# Side-chain edits in a minibinder to ribosomal protein bS18 alanine N-acetyltransferase

The target is [ribosomal protein bS18]-alanine N-acetyltransferase from Alphaproteobacteria.

Target sequence: MKLAEPADAALLAAIHAASFAPLERWSDASFSELLGMNGTQALVSGEEGFVMLRLTGDEAEIITLAVRPDFRRAGLGRALMEAAMRVAAIQGGAVMFLEVAEGNEAARRLYASLGFEEVGRRKNYYPDGQAARVLRFPLVGEG

Starting binder: RRRYYDEEIDYSKYYALAAEALEALLAQNPDDDDDYRYRLFPLFPDGDYVYVLAEFYEGDSVFAARIRINIDDNSYRIYGPAEER

Predicted starting complex, target first:
Amino acid sequence: MKLAEPADAALLAAIHAASFAPLERWSDASFSELLGMNGTQALVSGEEGFVMLRLTGDEAEIITLAVRPDFRRAGLGRALMEAAMRVAAIQGGAVMFLEVAEGNEAARRLYASLGFEEVGRRKNYYPDGQAARVLRFPLVGEG
Amino acid sequence: RRRYYDEEIDYSKYYALAAEALEALLAQNPDDDDDYRYRLFPLFPDGDYVYVLAEFYEGDSVFAARIRINIDDNSYRIYGPAEER
């Protein structure tokens, strides 16, 4: 895996477009904006997947996780998440949060297997009105 | 125990505020057609703020901005668009 550079915005957009339904896809311009955010970084595995995270203070958050639609293995999604969790912990993160659509069963199973616990819910989080579950993972033991 | 999961946040009002903010920005170059093309996406909240990612279109070009909305008073600020390098 490698750390994405600003020039990788098009690569991230291509992976994202292959991974999400048309109305959920983010553009090159969006990834350029996101990569410019303070504390934001992305870990990329070839052209197959990436994870984008933001670390602000001691709190990390997953902005998006994308794996190509020929999901040949849940192993890449897990490997990307484990890498993001390690990077966040090394950089001083104490806790990681993420949001996942209530209807995204595959992602919810992945996050549960990694030890994420549900701590909240957001109504109408997505533009289509679907709620999100808020999940949390402690990056340090007794933090 | 973080404020944003101890507090039920309904994002529908934030999409309305973000749309208003973006439409005001885009109206700086008005034409006779009020049909602005844009798409809004949620971003993870940060402290006292909610963020909305906006994509908007001008001819064949796509631009992106972030709209930051204060949870307590609904004031907002637009960041971007960033130019590609």
């Amino acid at each position: 895996m490698k750390l994405a550079e600003p020039a990788d915005a098009a690569l991230l957009a291509a992976i994202h477009a292959a991974s999400f339904a048309p109305l959920e896809r983010w553009s090159d311009a969006s990834f350029s904006e996101l990569l410019g955010m303070n504390g934001t970084q992305a870990l990329v595995s070839g052209e197959e997947g990436f994870v984008m995270l933001r670390l602000t203070g001691d709190e990390a958050e997953i902005i998006t996780l994308a794996v190509r639609p020929d999901f040949r293995r849940a192993g890449l999604g897990r490997a990307l998440m484990e890498a993001a969790m390690r990077v966040a912990a090394i950089q001083g993160g104490a806790v990681m949060f993420l949001e996942v659509a209530e209807g995204n069963e595959a992602a919810r199973r992945l996050y549960a297997s990694l030890g994420f616990e549900e701590v909240g819910r957001r109504k109408n989080y997505y533009p289509d009105g679907q709620a999100a579950r808020v999940l949390r993972f402690p990056l340090v033991g007794e933090g | 125990r973080r404020r944003y999961y101890d507090e039920e946040i309904d994002y529908s009002k934030y999409y309305a505020l973000a749309a208003e903010a973006l439409e005001a920005l885009l109206a700086q170059n008005p034409d006779d057609d009020d049909d602005y093309r844009y798409r809004l996406f949620p971003l993870f909240p940060d402290g006292d703020y909610v963020y909305v990612l906006a994509e908007f279109y001008e001819g064949d070009s796509v631009f992106a901005a972030r709209i930051r909305i204060n949870i307590d008073d609904n004031s907002y600020r637009i960041y971007g668009p960033a130019e590609e390098r």

Structures and binding outcomes alike are computed predictions, and none is measured.

## Leu53 to Asn

Against the reference (the best design so far, initially the starting binder), Leu53 to Asn is predicted to give an inferior binder. This strand leucine packs against target Trp26 and Ser30, whereas asparagine only hydrogen-bonds to Ser30. The polar bond apparently cannot replace the nonpolar packing.

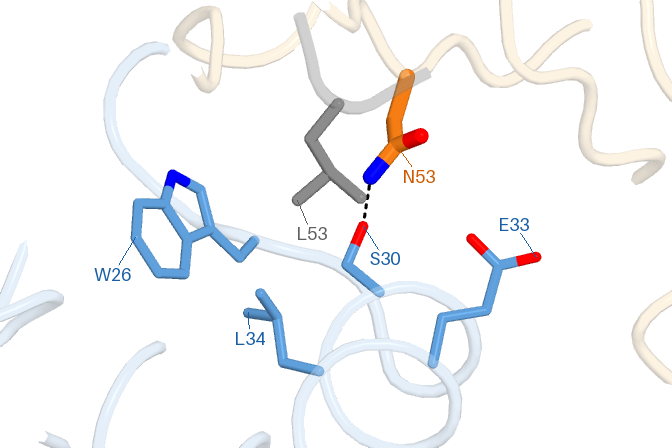
Leu53 to Asn near target Trp26 and Ser30, with the old side chain gray, the new one orange and target residues blue. The close-ups each come from a single predicted structure, whose polar contacts are dashed; the text follows the consensus of the predictions, so the two can differ.

## Phe44 to Leu

With Phe44 changed to Leu, the modelled candidate plausibly binds worse. Both loop side chains touch target Glu61, and leucine adds Glu99, but binder Arg2 loses target Glu59 and Phe97. A broad ring may fill this site better.

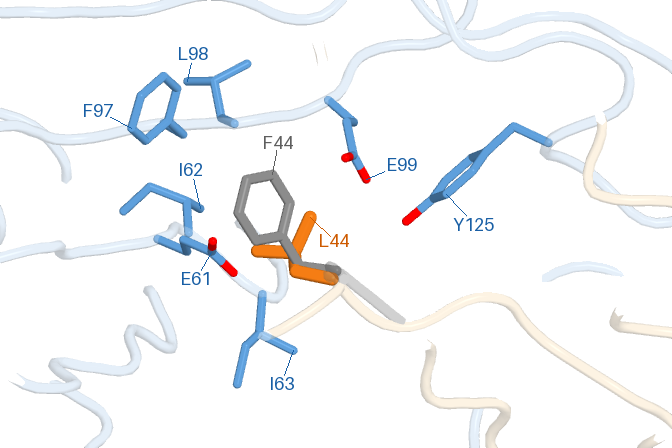
Phe44 to Leu near target Glu61 and Glu99.

## Leu43 to His

Predicted binding after Leu43 to His is greatly reduced. This loop leucine packs on target Leu34, and its backbone hydrogen-bonds to target Tyr125. Histidine trades both for target Met37, while binder Leu53 and Ala64 also lose contacts. A polar ring probably suits this hydrophobic spot poorly.

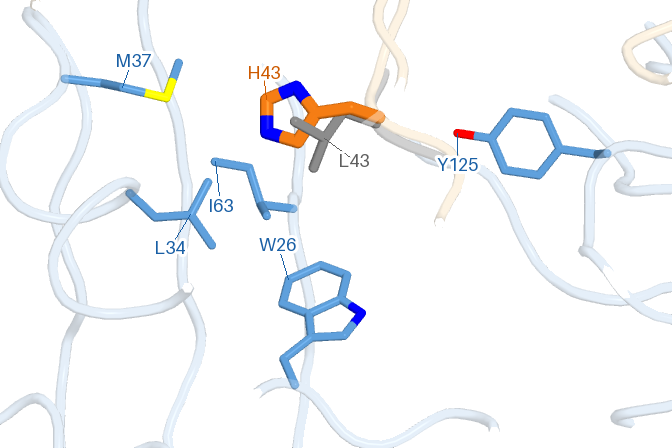
Leu43 to His near target Leu34, Met37 and Tyr125.

## Arg39 to Lys

Expected affinity following Arg39 to Lys is maintained. On the first strand, arginine hydrogen-bonds to the backbone of target Pro22 and Leu23, while lysine merely grazes Pro22. Those bonds seem dispensable, or are offset by added packing from binder Leu43 and Phe44.

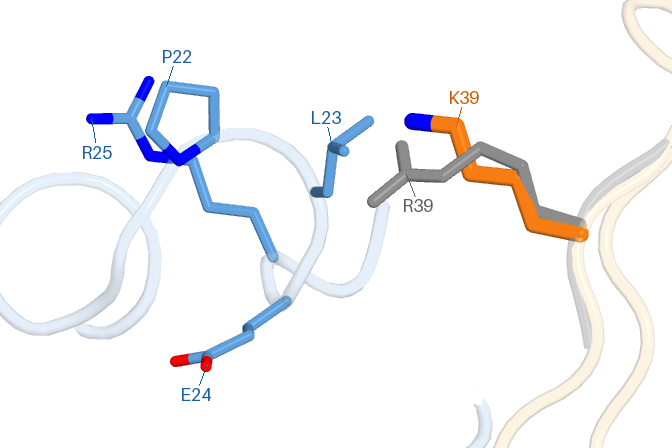
Arg39 to Lys near target Pro22 and Leu23.

## Glu55 to Lys

With Glu55 to Lys installed, the binder is predicted to be far inferior. This strand glutamate hydrogen-bonds to target Ser27, including its backbone, and to Ser30. The candidate cannot be placed reliably on the target, perhaps because lysine cannot accept hydrogen bonds as a carboxylate does.

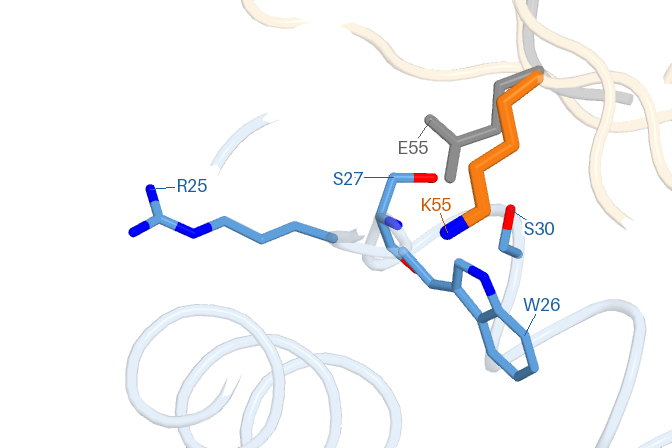
Glu55 to Lys near target Ser27 and Ser30, with the candidate laid onto the earlier design's pose.

## Phe44 to Tyr

With Phe44 changed to Tyr, the modelled candidate plausibly binds about the same. Tyrosine keeps target Glu61, adds Met37 and Ile63, and hydrogen-bonds to Arg54. Binder Arg2 loses the same contacts as with leucine, so that loss alone is unlikely to explain the leucine result.

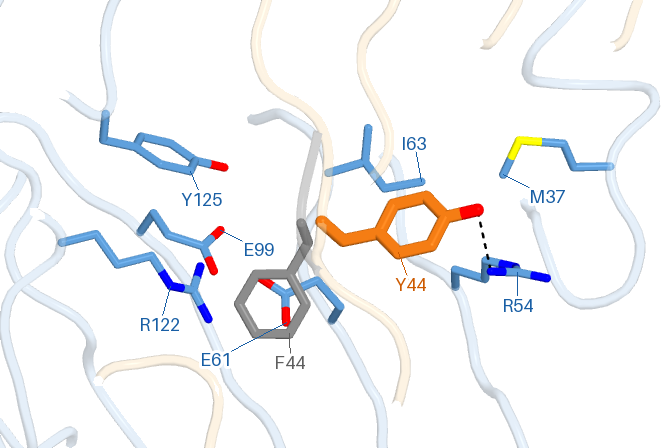
Phe44 to Tyr near target Met37, Arg54, Glu61 and Ile63.

## Ile9 to Val

Predicted binding after Ile9 to Val is essentially unchanged. Ile9, in the N-terminal loop, makes a backbone-to-backbone hydrogen bond with target Lys123. Valine only brushes target Arg122 and Lys123, suggesting that this bond is not critical.

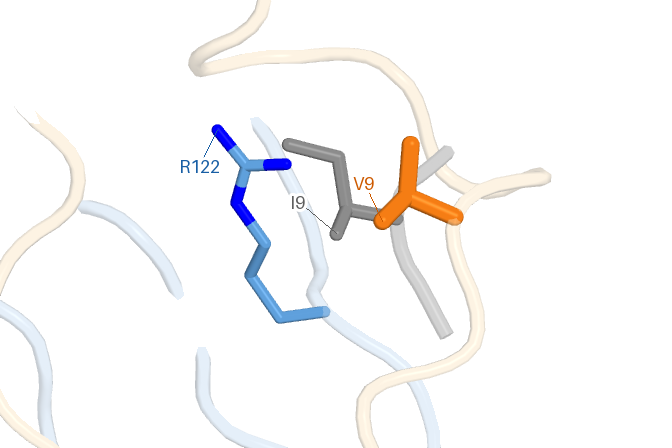
Ile9 to Val near target Arg122.

## Glu8 to Gln

Expected affinity following Glu8 to Gln holds level. Neither side chain contacts the target steadily from this loop position, so the charge probably matters little.

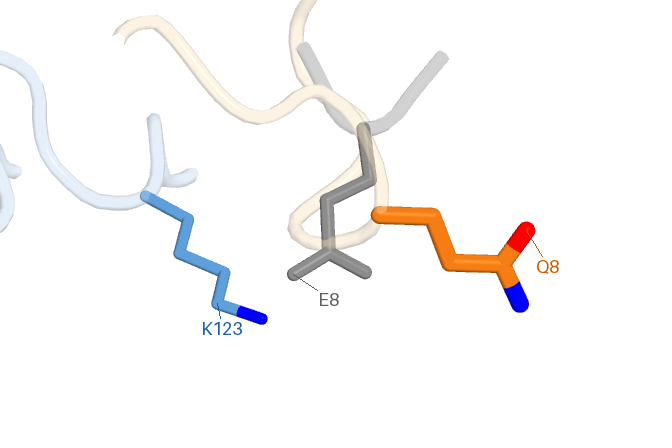
Glu8 to Gln near target Lys123.

## Ile9 to Gln

Ile9 to Gln is predicted to give an equivalent binder. Glutamine retains the backbone bond to target Lys123. With both valine and glutamine tolerated, side-chain identity appears unimportant here.

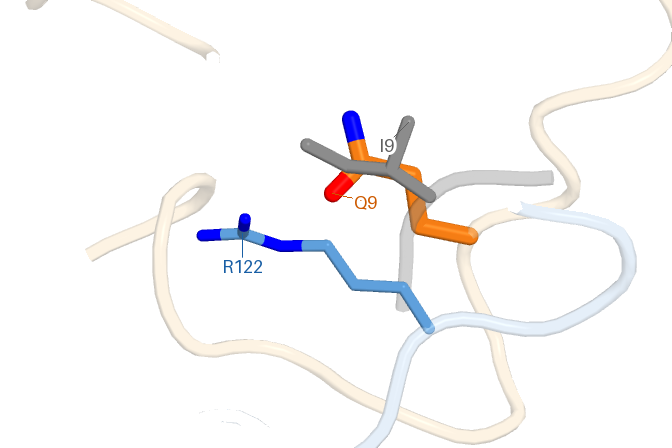
Ile9 to Gln near target Arg122.

## Asp10 to Leu

With Asp10 changed to Leu, the modelled candidate plausibly binds worse. Both loop residues rest against target Lys123, but only aspartate hydrogen-bonds to Asn124. Losing that bond, and a negative charge beside the lysine, probably outweighs packing gained elsewhere.

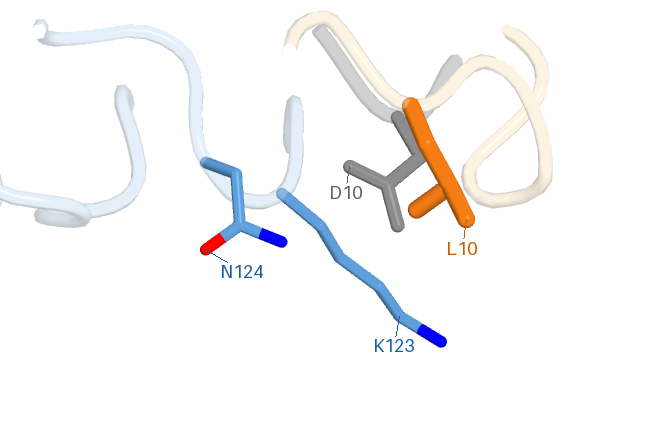
Asp10 to Leu near target Lys123 and Asn124.

## Tyr5 to Val

Predicted binding after Tyr5 to Val stays about the same. This loop tyrosine lies against target Phe97, Val119 and Val134. Valine scarcely reaches target Arg122, and binder Tyr4 loses its backbone bond to that residue. The hydrophobic patch seems to contribute less than its chemistry suggests.

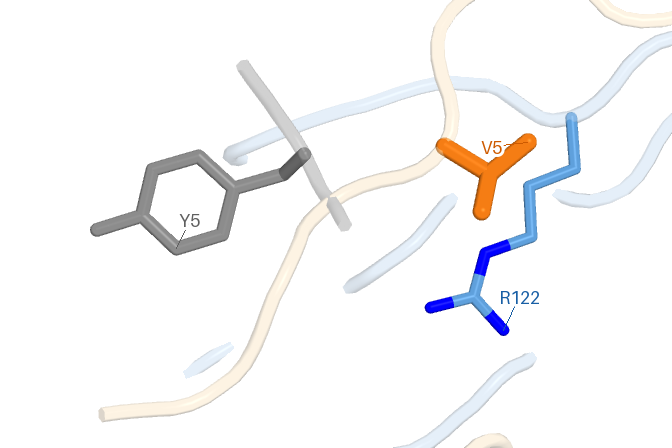
Tyr5 to Val near target Arg122, with the old binder laid onto the new pose.

## Leu40 to Lys

Expected affinity following Leu40 to Lys decreases. Either strand residue only skims target Pro127. The effect may be indirect, since binder Leu53 loses target Trp26 and binder Arg66 loses packing on target Glu33.

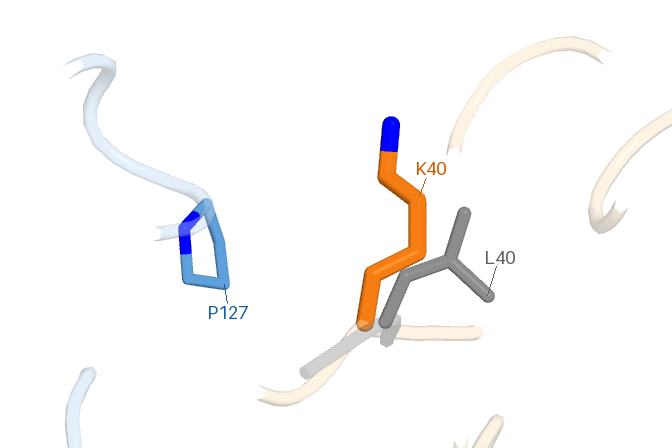
Leu40 to Lys near target Pro127.

## Pro45 to Leu

Pro45 to Leu is predicted to give a superior binder, which becomes the reference. Proline packs on target Arg122, which leucine barely reaches. Removing proline may relax this loop, as binder Leu43 gains target Trp26 and binder Phe44 gains target Met37. However, both contacts also appear in candidates that do not improve, so the cause is uncertain.

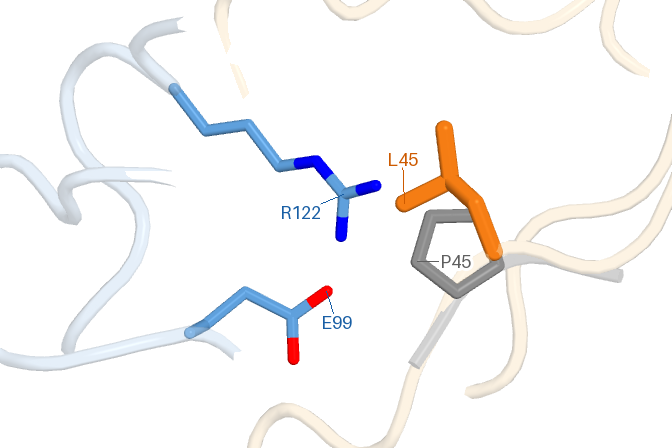
Pro45 to Leu near target Glu99 and Arg122.

## Phe41 to Leu

With Phe41 changed to Leu alongside Leu45, the modelled candidate plausibly binds better and becomes the reference. On the first strand, phenylalanine touches target Glu24 and Trp26, while leucine keeps only Trp26. The smaller side chain may let its neighbours settle: binder Pro42 now meets Trp26, and binder Arg39 bonds to the backbone of target Arg25 instead of Pro22.

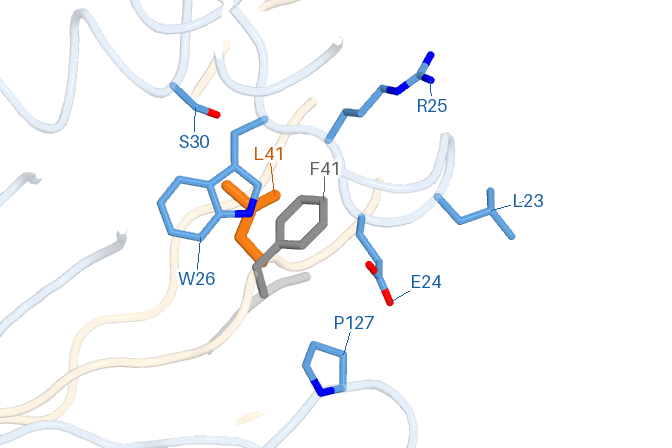
Phe41 to Leu near target Glu24, Arg25 and Trp26.

## Tyr5 to Phe

Predicted binding after Tyr5 to Phe is about unchanged. In the current reference, Tyr5 no longer contacts the target steadily. Phenylalanine packs on target Phe97 without evident benefit, consistent with a permissive position.

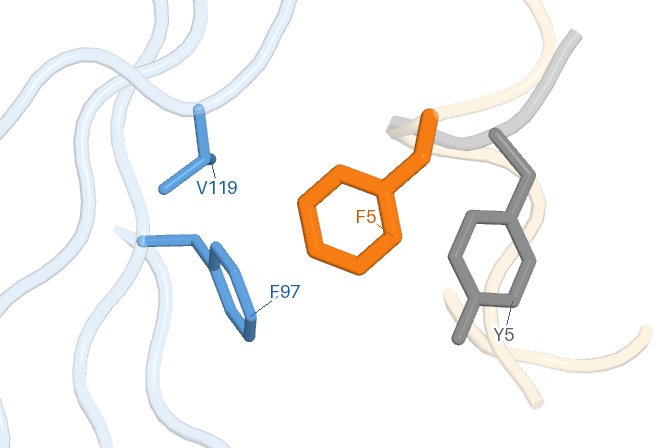
Tyr5 to Phe near target Phe97 and Val119.

## Val52 to Ile

Expected affinity following Val52 to Ile decreases. Neither strand residue has a steady target contact. The added bulk may disturb the binder's own packing, since binder Pro42 loses target Trp26 and binder Leu43 loses its backbone bond to target Tyr125.

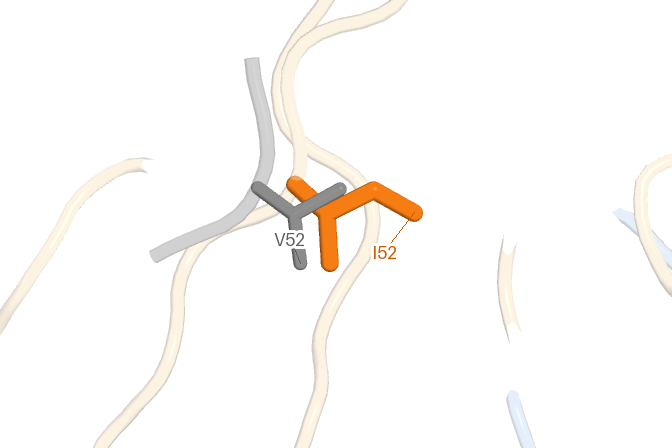
Val52 to Ile, with no target residue close enough to be drawn.

## Final design and target preferences

The best design carries Pro45 to Leu and Phe41 to Leu. It is predicted to bind far better than the starting binder, with a confidently modelled interface.

Final binder: RRRYYDEEIDYSKYYALAAEALEALLAQNPDDDDDYRYRLLPLFLDGDYVYVLAEFYEGDSVFAARIRINIDDNSYRIYGPAEER

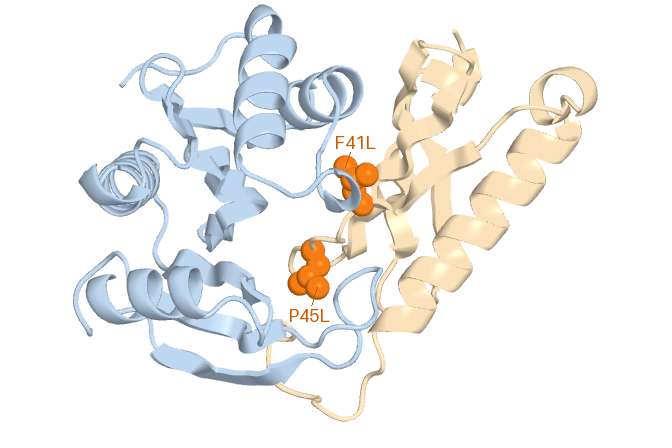
The whole final complex, with the target pale blue, the binder pale orange and the side chains that differ from the start as orange spheres.

The predictions favor a hydrophobic centre facing target Trp26, Leu34, Met37 and Tyr125 to Pro127. On the binder, this means leucine at positions 41, 43 and 53 and an aromatic ring at 44, with leucine preferred to proline at 45. They also favor carboxylates at the flanks: binder Glu55 for target Ser27 and Ser30, and binder Asp10 for target Lys123 and Asn124.

Other modelled contacts remain untested by edits. Binder Tyr11 and Tyr15 lie along target Arg122 to Pro127, and binder Arg3, Asp46 and Arg66 form salt bridges with target Glu59 and Glu61, Arg54, and Glu33, respectively.

Binder positions 5, 8, 9 and 39 tolerate the substitutions tried. The predictions disfavor His43, Asn53, Leu44, Leu10 and Lys55 in the binder. They also disfavor Lys40 and Ile52, so a position with little target contact is not necessarily free to vary.